Side-chain changes in a minibinder against a Fusobacterium DUF4325 protein

The target was a DUF4325 domain-containing protein from Fusobacterium, and the sequence used may represent one domain of it: MKIKVFEIIGGQFAVSAEKGKTLYDSIVKNISLGEIPIILDFEGIEMTISTFFNLAYGELFKDYTEEEVEKLVKFENAKEISLSQIKQVKINALKLYRRGVD

The starting design was a helical minibinder of 84 residues: SSLRNRRIEAVLRIISKALKEMGSGFAKKVNKEIAYALEQQGPVSVKALIRMIRRVAKANPGLRGDARRAIKRVRELAALEAAQ

This is the structural model for those sequences.
Amino acid sequence: MKIKVFEIIGGQFAVSAEKGKTLYDSIVKNISLGEIPIILDFEGIEMTISTFFNLAYGELFKDYTEEEVEKLVKFENAKEISLSQIKQVKINALKLYRRGVD
Amino acid sequence: SSLRNRRIEAVLRIISKALKEMGSGFAKKVNKEIAYALEQQGPVSVKALIRMIRRVAKANPGLRGDARRAIKRVRELAALEAAQ
């Protein structure tokens, strides 16, 4: 399932927790429908911050292992800075939610 | 808050338009400054944008031309928003 992030958050600026939660809800909905893997398309997104990804992506590690999230969610057309934010959010989320589980 | 977020996005639209007229290296450095300010819940205003642009120019003398044009463009766009 391909999700256009621009359409989900209603604009080019992925710079708030609220918009992060909106994207998270869409991801979880598609997982529940079996519409996987979910391809997050960042075409048209001009700016992202780690706060956005903490909610949109990091929260997934509450319910899924690292291996599961990597199979469920893919990224396309994300800028290098956004990919760096995603990587750090994953590291932090694993420490927060998966400490001592695996 | 919702009001703060709408104000920030209005300012981000101004800088987005200005940066489209600049070199990609300059735009990347300014956007990095903006992202850092947003992460720290610091000010993101027209004034703050101009300070960020000046910091980029000070650290990167070869980008002074882009910085001058960007400041001029930000002021023009901000004035147009105020007139509406």
């Amino acid at each position: 399932m391909k999700i256009k992030v621009f359409e989900i958050i209603g604009g080019q600026f992925a710079v708030s927790a609220e918009k992060g939660k909106t994207l998270y809800d869409s991801i979880v909905k598609n997982i529940s429908l079996g519409e996987i893997p979910i391809i997050l398309d960042f075409e048209g997104i001009e700016m992202t911050i780690s706060t956005f990804f903490n909610l949109a992506y990091g929260e997934l590690f509450k319910d899924y292992t690292e291996e599961e999230v990597e199979k469920l969610v893919k990224f396309e057309n994300a800028k290098e800075i956004s990919l760096s934010q995603i990587k750090q959010v994953k590291i932090n989320a694993l420490k927060l939610y998966r400490r001592g589980v695996d | 808050s919702s009001l703060r977020n709408r104000r920030i996005e209005a300012v981000l639209r101004i800088i987005s338009k200005a940066l489209k007229e600049m070199g990609s290296g300059f735009a990347k450095k300014v956007n990095k400054e903006i992202a850092y300010a947003l992460e720290q819940q610091g000010p993101v205003s027209v004034k703050a944008l101009i300070r960020m642009i000046r910091r980029v120019a000070k650290a990167n003398p070869g980008l002074r031309g882009d910085a001058r044009r960007a400041i001029k463009r930000v002021r023009e766009l901000a004035a147009l928003e105020a007139a509406q």

The site on the target comprised loop residues, including Phe13, Val15, Glu46, Met47 and Ile49, and helical residues, including Lys19, Ser50 and Ile81. The binder faced it with its first two helices. All structures and binding outcomes described here were computed, not measured. Changes were always made in the binder, and each design was built on and compared with the baseline, the best design up to that point.

Following L38W/E39Y, the binder was predicted to bind far less tightly. In its second helix, Leu38 had packed against target Val15 and Ile49, while Glu39 had rested on Ile49 and Ser50 and hydrogen-bonded to Ser50 and Thr51, including their backbones. The variant could not be placed reliably on the target. Crowding by the rings or loss of the carboxylate may have been responsible.

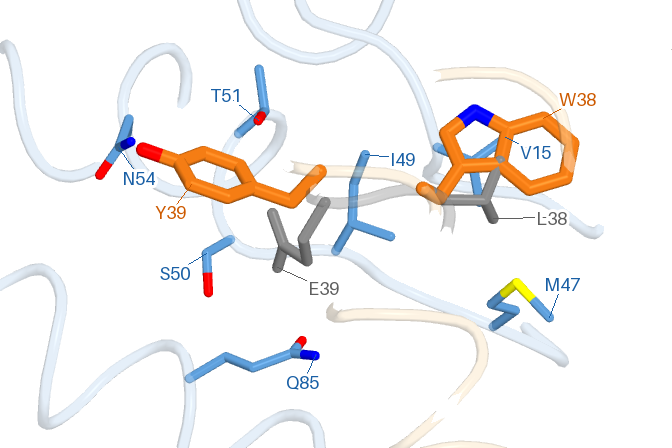
L38W/E39Y near target Val15, Ile49, Ser50 and Thr51, with old side chains in gray, new ones in orange and target residues in blue. The close-ups each come from a single predicted structure, whose polar contacts are dashed; the text goes by what most predictions agree on, which may be fewer bonds.

Variant L38F/E39M was predicted to lower affinity sharply, and its position on the target was likewise uncertain. Methionine is flexible but cannot reproduce the hydrogen bonding of a carboxylate, and phenylalanine is bulkier than leucine. Since both positions had again changed together, neither could be blamed alone.

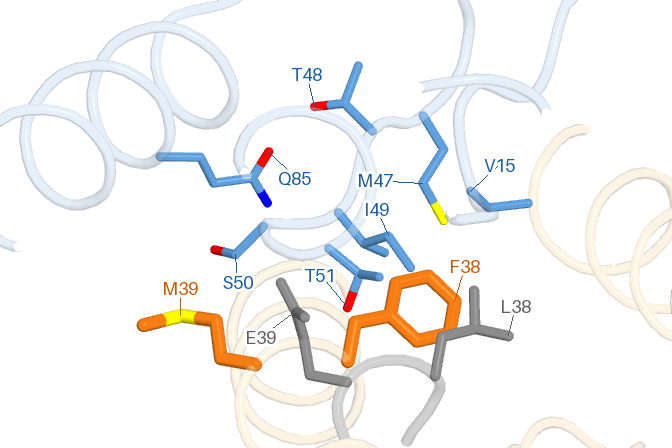
L38F/E39M beside target Val15, Ile49, Ser50 and Thr51.

Against the target, the N5E/K32Y variant performed on par with the baseline in the predictions. Binder Asn5, in the first helix, had only grazed target Ser16 and Glu18, whereas Glu5 hydrogen-bonded to Ser16 but lay near the like charge of Glu18. In the second helix, Tyr32 met target Ile81, where Lys32 had made no lasting contact. Repulsion may have offset these gains, and the starting design remained the baseline.

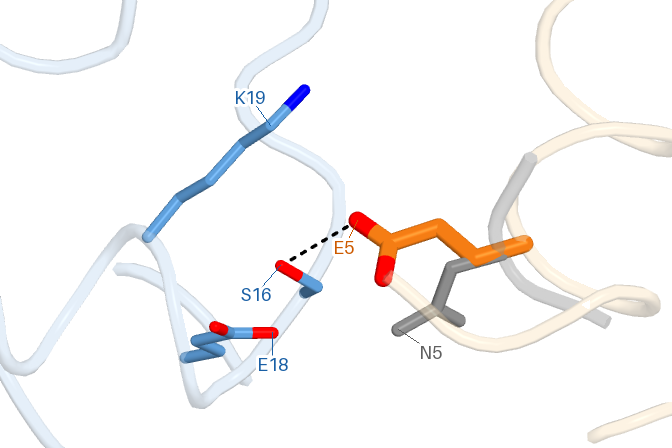
N5E beside target Ser16, Glu18 and Lys19.

S16I/G25K/I34V improved predicted binding and became the baseline. Binder Ser16, in the first helix, had hydrogen-bonded to target Glu46; Ile16 instead packed against both Glu46 and Phe13. In the second helix, position 25 stayed clear of the target and Val34 kept the contact of Ile34 with target Met47, although binder Asn31 lost its own. Greater burial of Phe13 was a plausible source of the gain, but no change was tested alone.

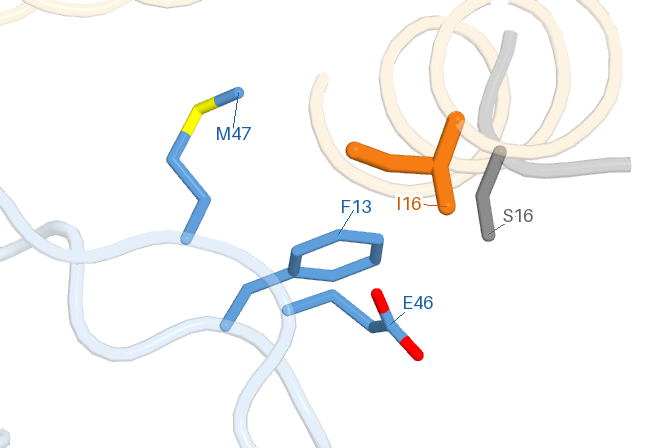
S16I with target Phe13, Glu46 and Met47.

The I16E/A35R form of the binder was expected to grip the target far less tightly, and no dependable binding arrangement emerged. Glu16 would have put a negative charge beside target Glu46 in place of nonpolar packing. Arg35, in the second helix, would have needed room where alanine had just reached target Thr48, Ile49 and Gln85. Either could have disrupted the interface.

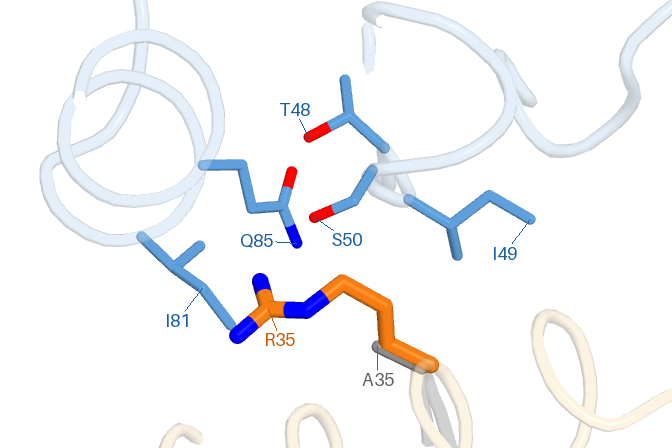
A35R laid onto the earlier design's pose, near target Thr48, Ile49, Ser50, Ile81 and Gln85.

Once L12F/R13L/I16T was introduced, the modelled interaction was severely undermined. All three original residues of the first helix had lain against target Phe13, with Leu12 also reaching Val15 and Met47, and Ile16 reaching Glu46. The variant had no convincing placement, perhaps because the surface around Phe13 had been reshaped on several sides at once.

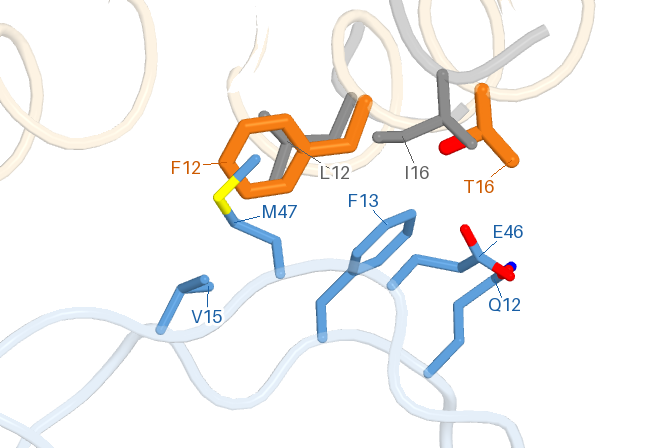
L12F and I16T near target Phe13, Val15, Glu46 and Met47.

Following M52H, the binder was predicted to bind more tightly, and this change was carried forward. Neither methionine nor histidine at this third-helix position held a contact with the target. Elsewhere, binder Asn31 gained a hydrogen bond to the backbone of target Glu46, while binder Glu39 lost one to the backbone of Thr51. The effect was presumably indirect, perhaps through the packing of the binder's own helices.

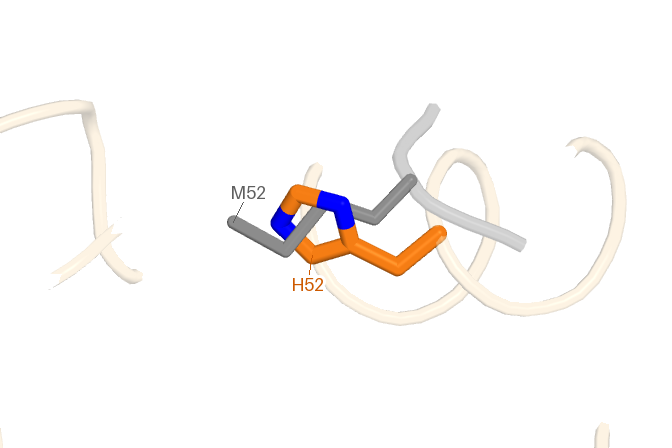
M52H, with no target residue close enough to be drawn.

Variant K32I was predicted to lower affinity and was not kept. Binder Lys32 by now lay against target Ile81, and isoleucine did the same, while binder Glu39 recovered its hydrogen bond to the Thr51 backbone. These contacts did not explain the decline, but a more hydrophobic partner for Ile81 was evidently not enough to improve the prediction.

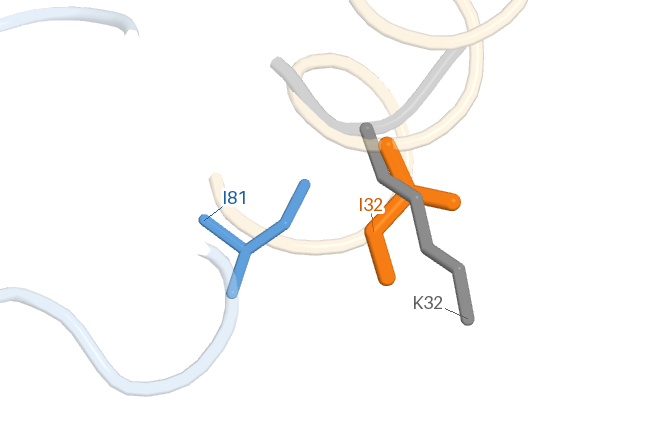
K32I next to target Ile81.

Against the target, the L12F variant performed far worse than the baseline in the predictions. Binder Leu12 had nestled among target Phe13, Val15 and Met47, and with phenylalanine no reliable complex was obtained. This change alone was therefore sufficient for a large loss like that of L12F/R13L/I16T. The space probably suited a branched aliphatic side chain but not a larger, rigid ring.

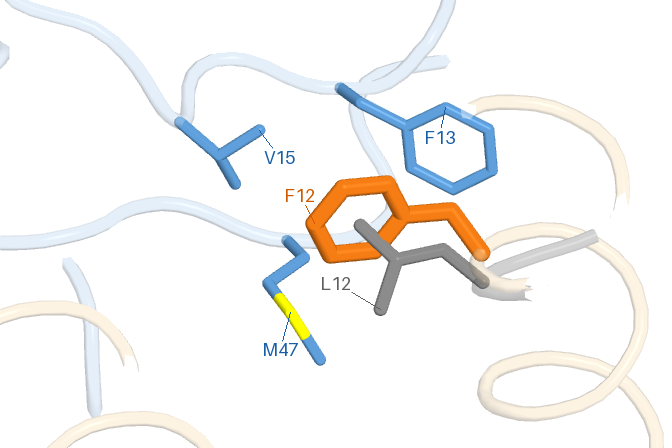
L12F among target Phe13, Val15 and Met47.

N5E/Q41G improved predicted binding and became the baseline. Where binder Asn5 had only brushed target Glu18, Glu5 hydrogen-bonded to target Ser16 and formed a salt bridge with Lys19. Loop position 41 stayed off the target before and after. In N5E/K32Y the glutamate had lacked this salt bridge, so its value may have depended on its surroundings, although a contribution from Gly41 could not be excluded.

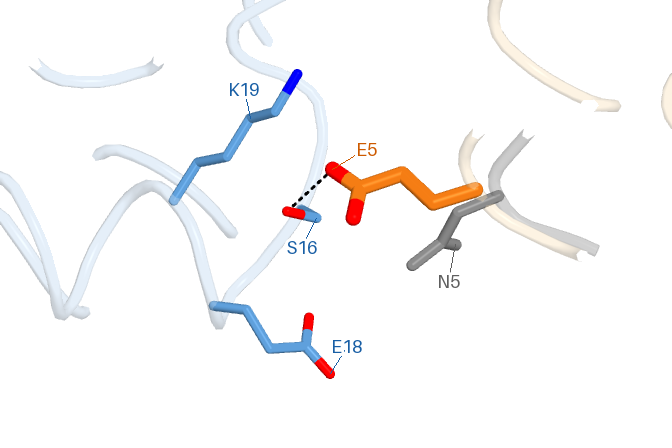
N5E with target Ser16, Glu18 and Lys19.

The N31L/L49M/L63F form was expected to grip the target about as tightly as the baseline, and was not adopted. Leu31 exchanged the hydrogen bond to the target Glu46 backbone for packing on Met47, which binder Ala35 ceased to touch. Binder positions 49, in the third helix, and 63, in a loop, remained away from the target. The polar and nonpolar contacts may have been of similar worth.

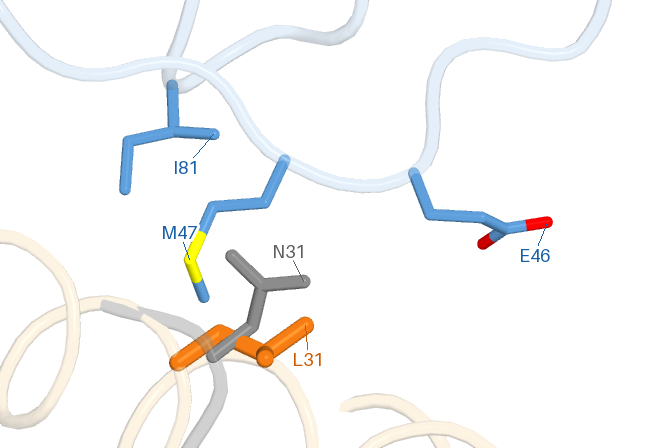
N31L near target Glu46, Met47 and Ile81.

Once S24P/N31L was introduced, the modelled interaction stayed near that of the baseline, which was retained. Position 24 of the second helix did not engage the target, and Leu31 again gave up the backbone hydrogen bond, this time resting on target Ile81. Binder Lys28 gained a salt bridge with target Glu80 and contact with Ile81, and target Met47 met binder Leu38 instead of Ala35. The added contacts brought no net advantage.

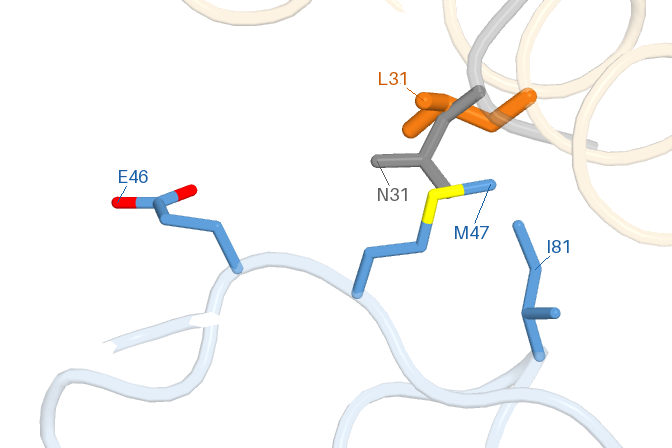
N31L with target Glu46, Met47 and Ile81.

Following K20G/K28L, the binder was predicted to bind far less tightly. Gly20 abolished the salt bridge from the first helix to target Glu46. Position 28 went from grazing target Glu80 to grazing Ile81, and binder Ala35 left Met47. The missing charge pair seemed the likeliest cause, though glycine can also destabilize a helix and the two changes were not separated.

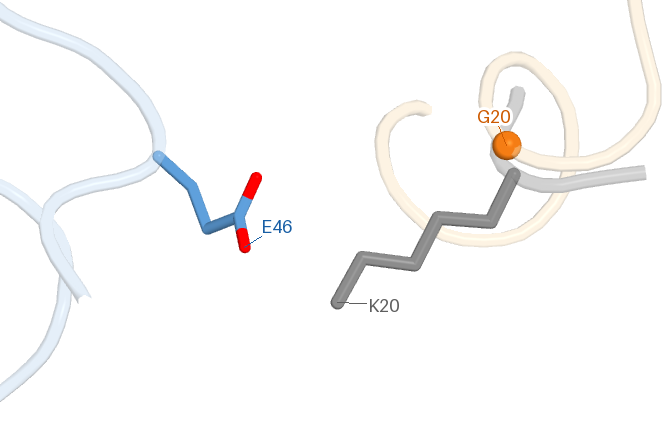
K20G beside target Glu46.

Variant N31L/K32Q/L63F was predicted to leave affinity about the same, and did not replace the baseline. Leu31 traded its predecessor's hydrogen bond for contact with target Ile81, Gln32 lay on Ile81 as lysine had, and Phe63 remained off the interface. Binder Lys28, Ala35 and Leu38 switched contacts as in S24P/N31L. This edge of the interface appeared to allow alternative arrangements of similar quality.

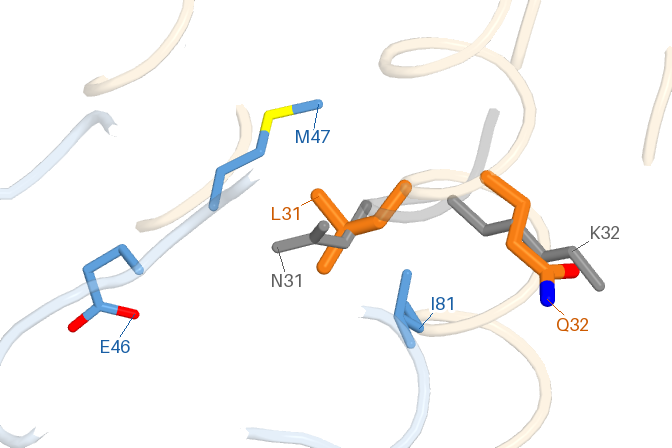
N31L and K32Q near target Glu46, Met47 and Ile81.

Against the target, the I16A/K32N variant performed far worse than the baseline in the predictions. Ala16 lost target Phe13 and scarcely reached Glu46, whereas Asn32 still met Ile81. The salt bridge of binder Lys20 and the hydrogen bond of binder Asn31, both to target Glu46, also disappeared. This suggested that the bulk of Ile16 helped to seat the neighbouring polar contacts, although Asn32 may have shared in the loss.

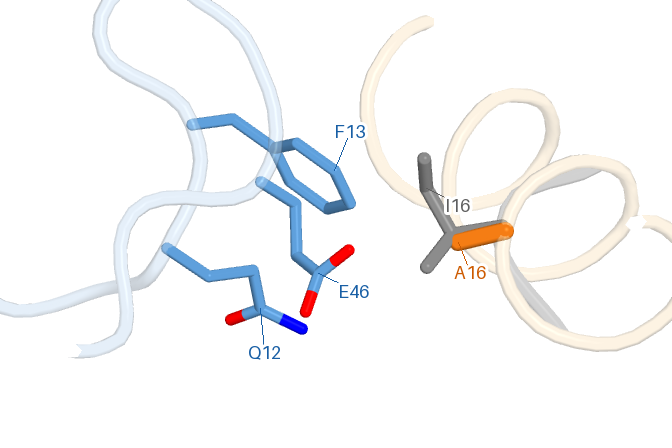
I16A near target Gln12, Phe13 and Glu46.

N31S/A35L greatly weakened predicted binding. The shorter Ser31 no longer reached the backbone of target Glu46. Leu35 touched target Met47 as alanine had, but binder Lys32 came away from Ile81 and binder Leu38 from Val15. Because designs with Leu31 had tolerated loss of the same hydrogen bond, the larger residue at position 35 may have pushed the helix aside, though serine also lacked the compensating contacts of leucine.

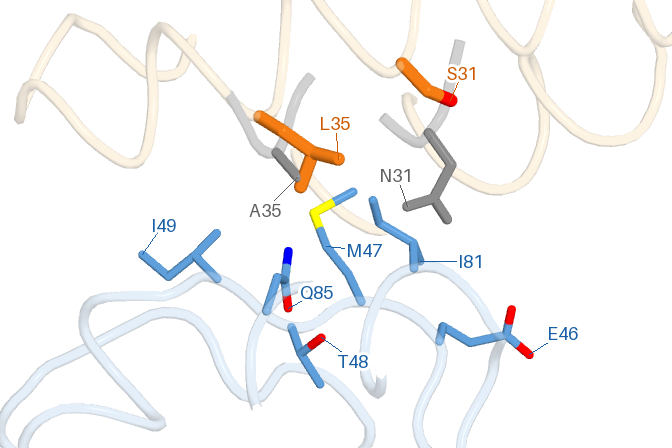
N31S/A35L among target Glu46, Met47, Thr48, Ile49, Ile81 and Gln85.

The E5K/E39Y form was expected to grip the target far less tightly, and could not be positioned with confidence. Binder Glu5 had engaged target Ser16 and Lys19, so lysine would have turned an attractive charge pair into a repulsive one. Tyr39 removed the carboxylate that had hydrogen-bonded to target Ser50 and its backbone. Either change could have accounted for the result.

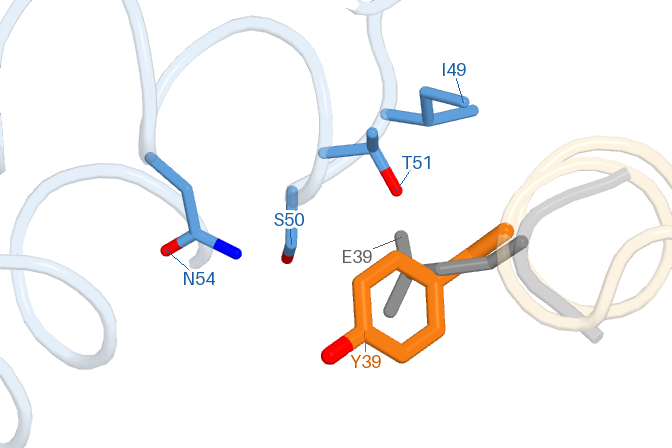
E39Y laid onto the earlier design's pose, beside target Ile49, Ser50, Thr51 and Asn54.

Once E33R was introduced, the modelled interaction was essentially preserved, and the baseline stood. Neither glutamate nor arginine at this second-helix position made lasting contact with the target, which probably explained why even a charge reversal mattered so little.

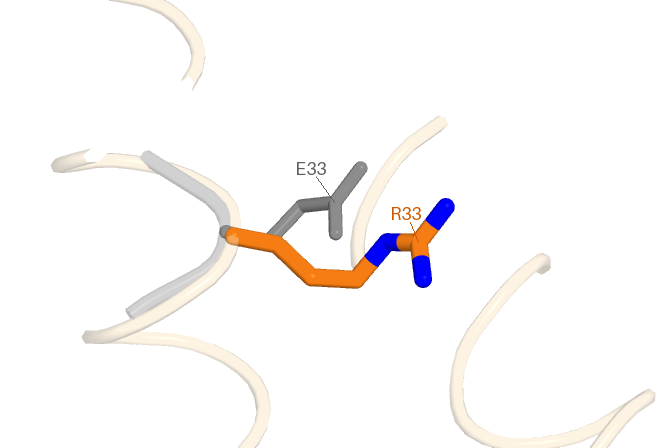
E33R, with no target residue near enough to be drawn.

The best design overall thus carried N5E/S16I/G25K/I34V/Q41G/M52H. It was predicted to bind far better than the starting design, with a confidently modelled interface, and had this sequence: SSLRERRIEAVLRIIIKALKEMGSKFAKKVNKEVAYALEQGGPVSVKALIRHIRRVAKANPGLRGDARRAIKRVRELAALEAAQ

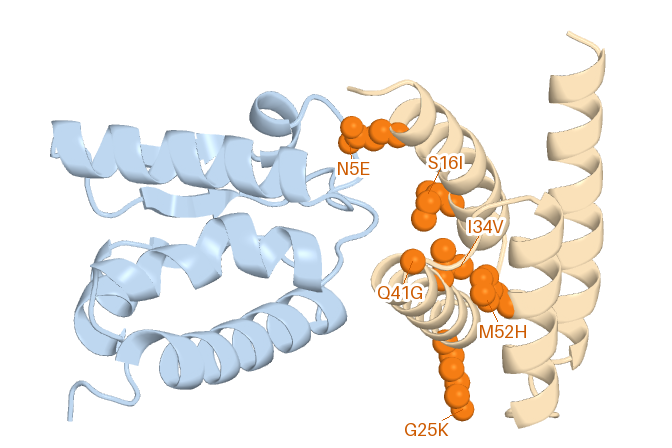
The final complex, with the target in pale blue, the binder in pale orange and side chains that differ from the start as orange spheres.

Taken together, the predictions favored closely fitting aliphatic side chains against the target's nonpolar loop residues. Binder Leu12 and Ile16, assisted by Arg13, covered target Phe13, Val34 and the small Ala35 met Met47, and Leu38 lay on Val15 and Ile49. Around this core they favored complementary polar groups: glutamates at binder positions 5 and 9 for target Lys19, lysine at 20 for Glu46, and glutamate at 39 for Ser50. Position 31 accepted asparagine or leucine, and histidine at 52 helped without touching the target.

The predictions disfavored phenylalanine at position 12 and, less strongly, isoleucine at 32, each of which was tested alone. They also disfavored designs with aromatic residues at 38, larger residues at 35, small or acidic residues at 16, a positive charge at 5, or the loss of Lys20 or Glu39, although these changes were seen only in combination.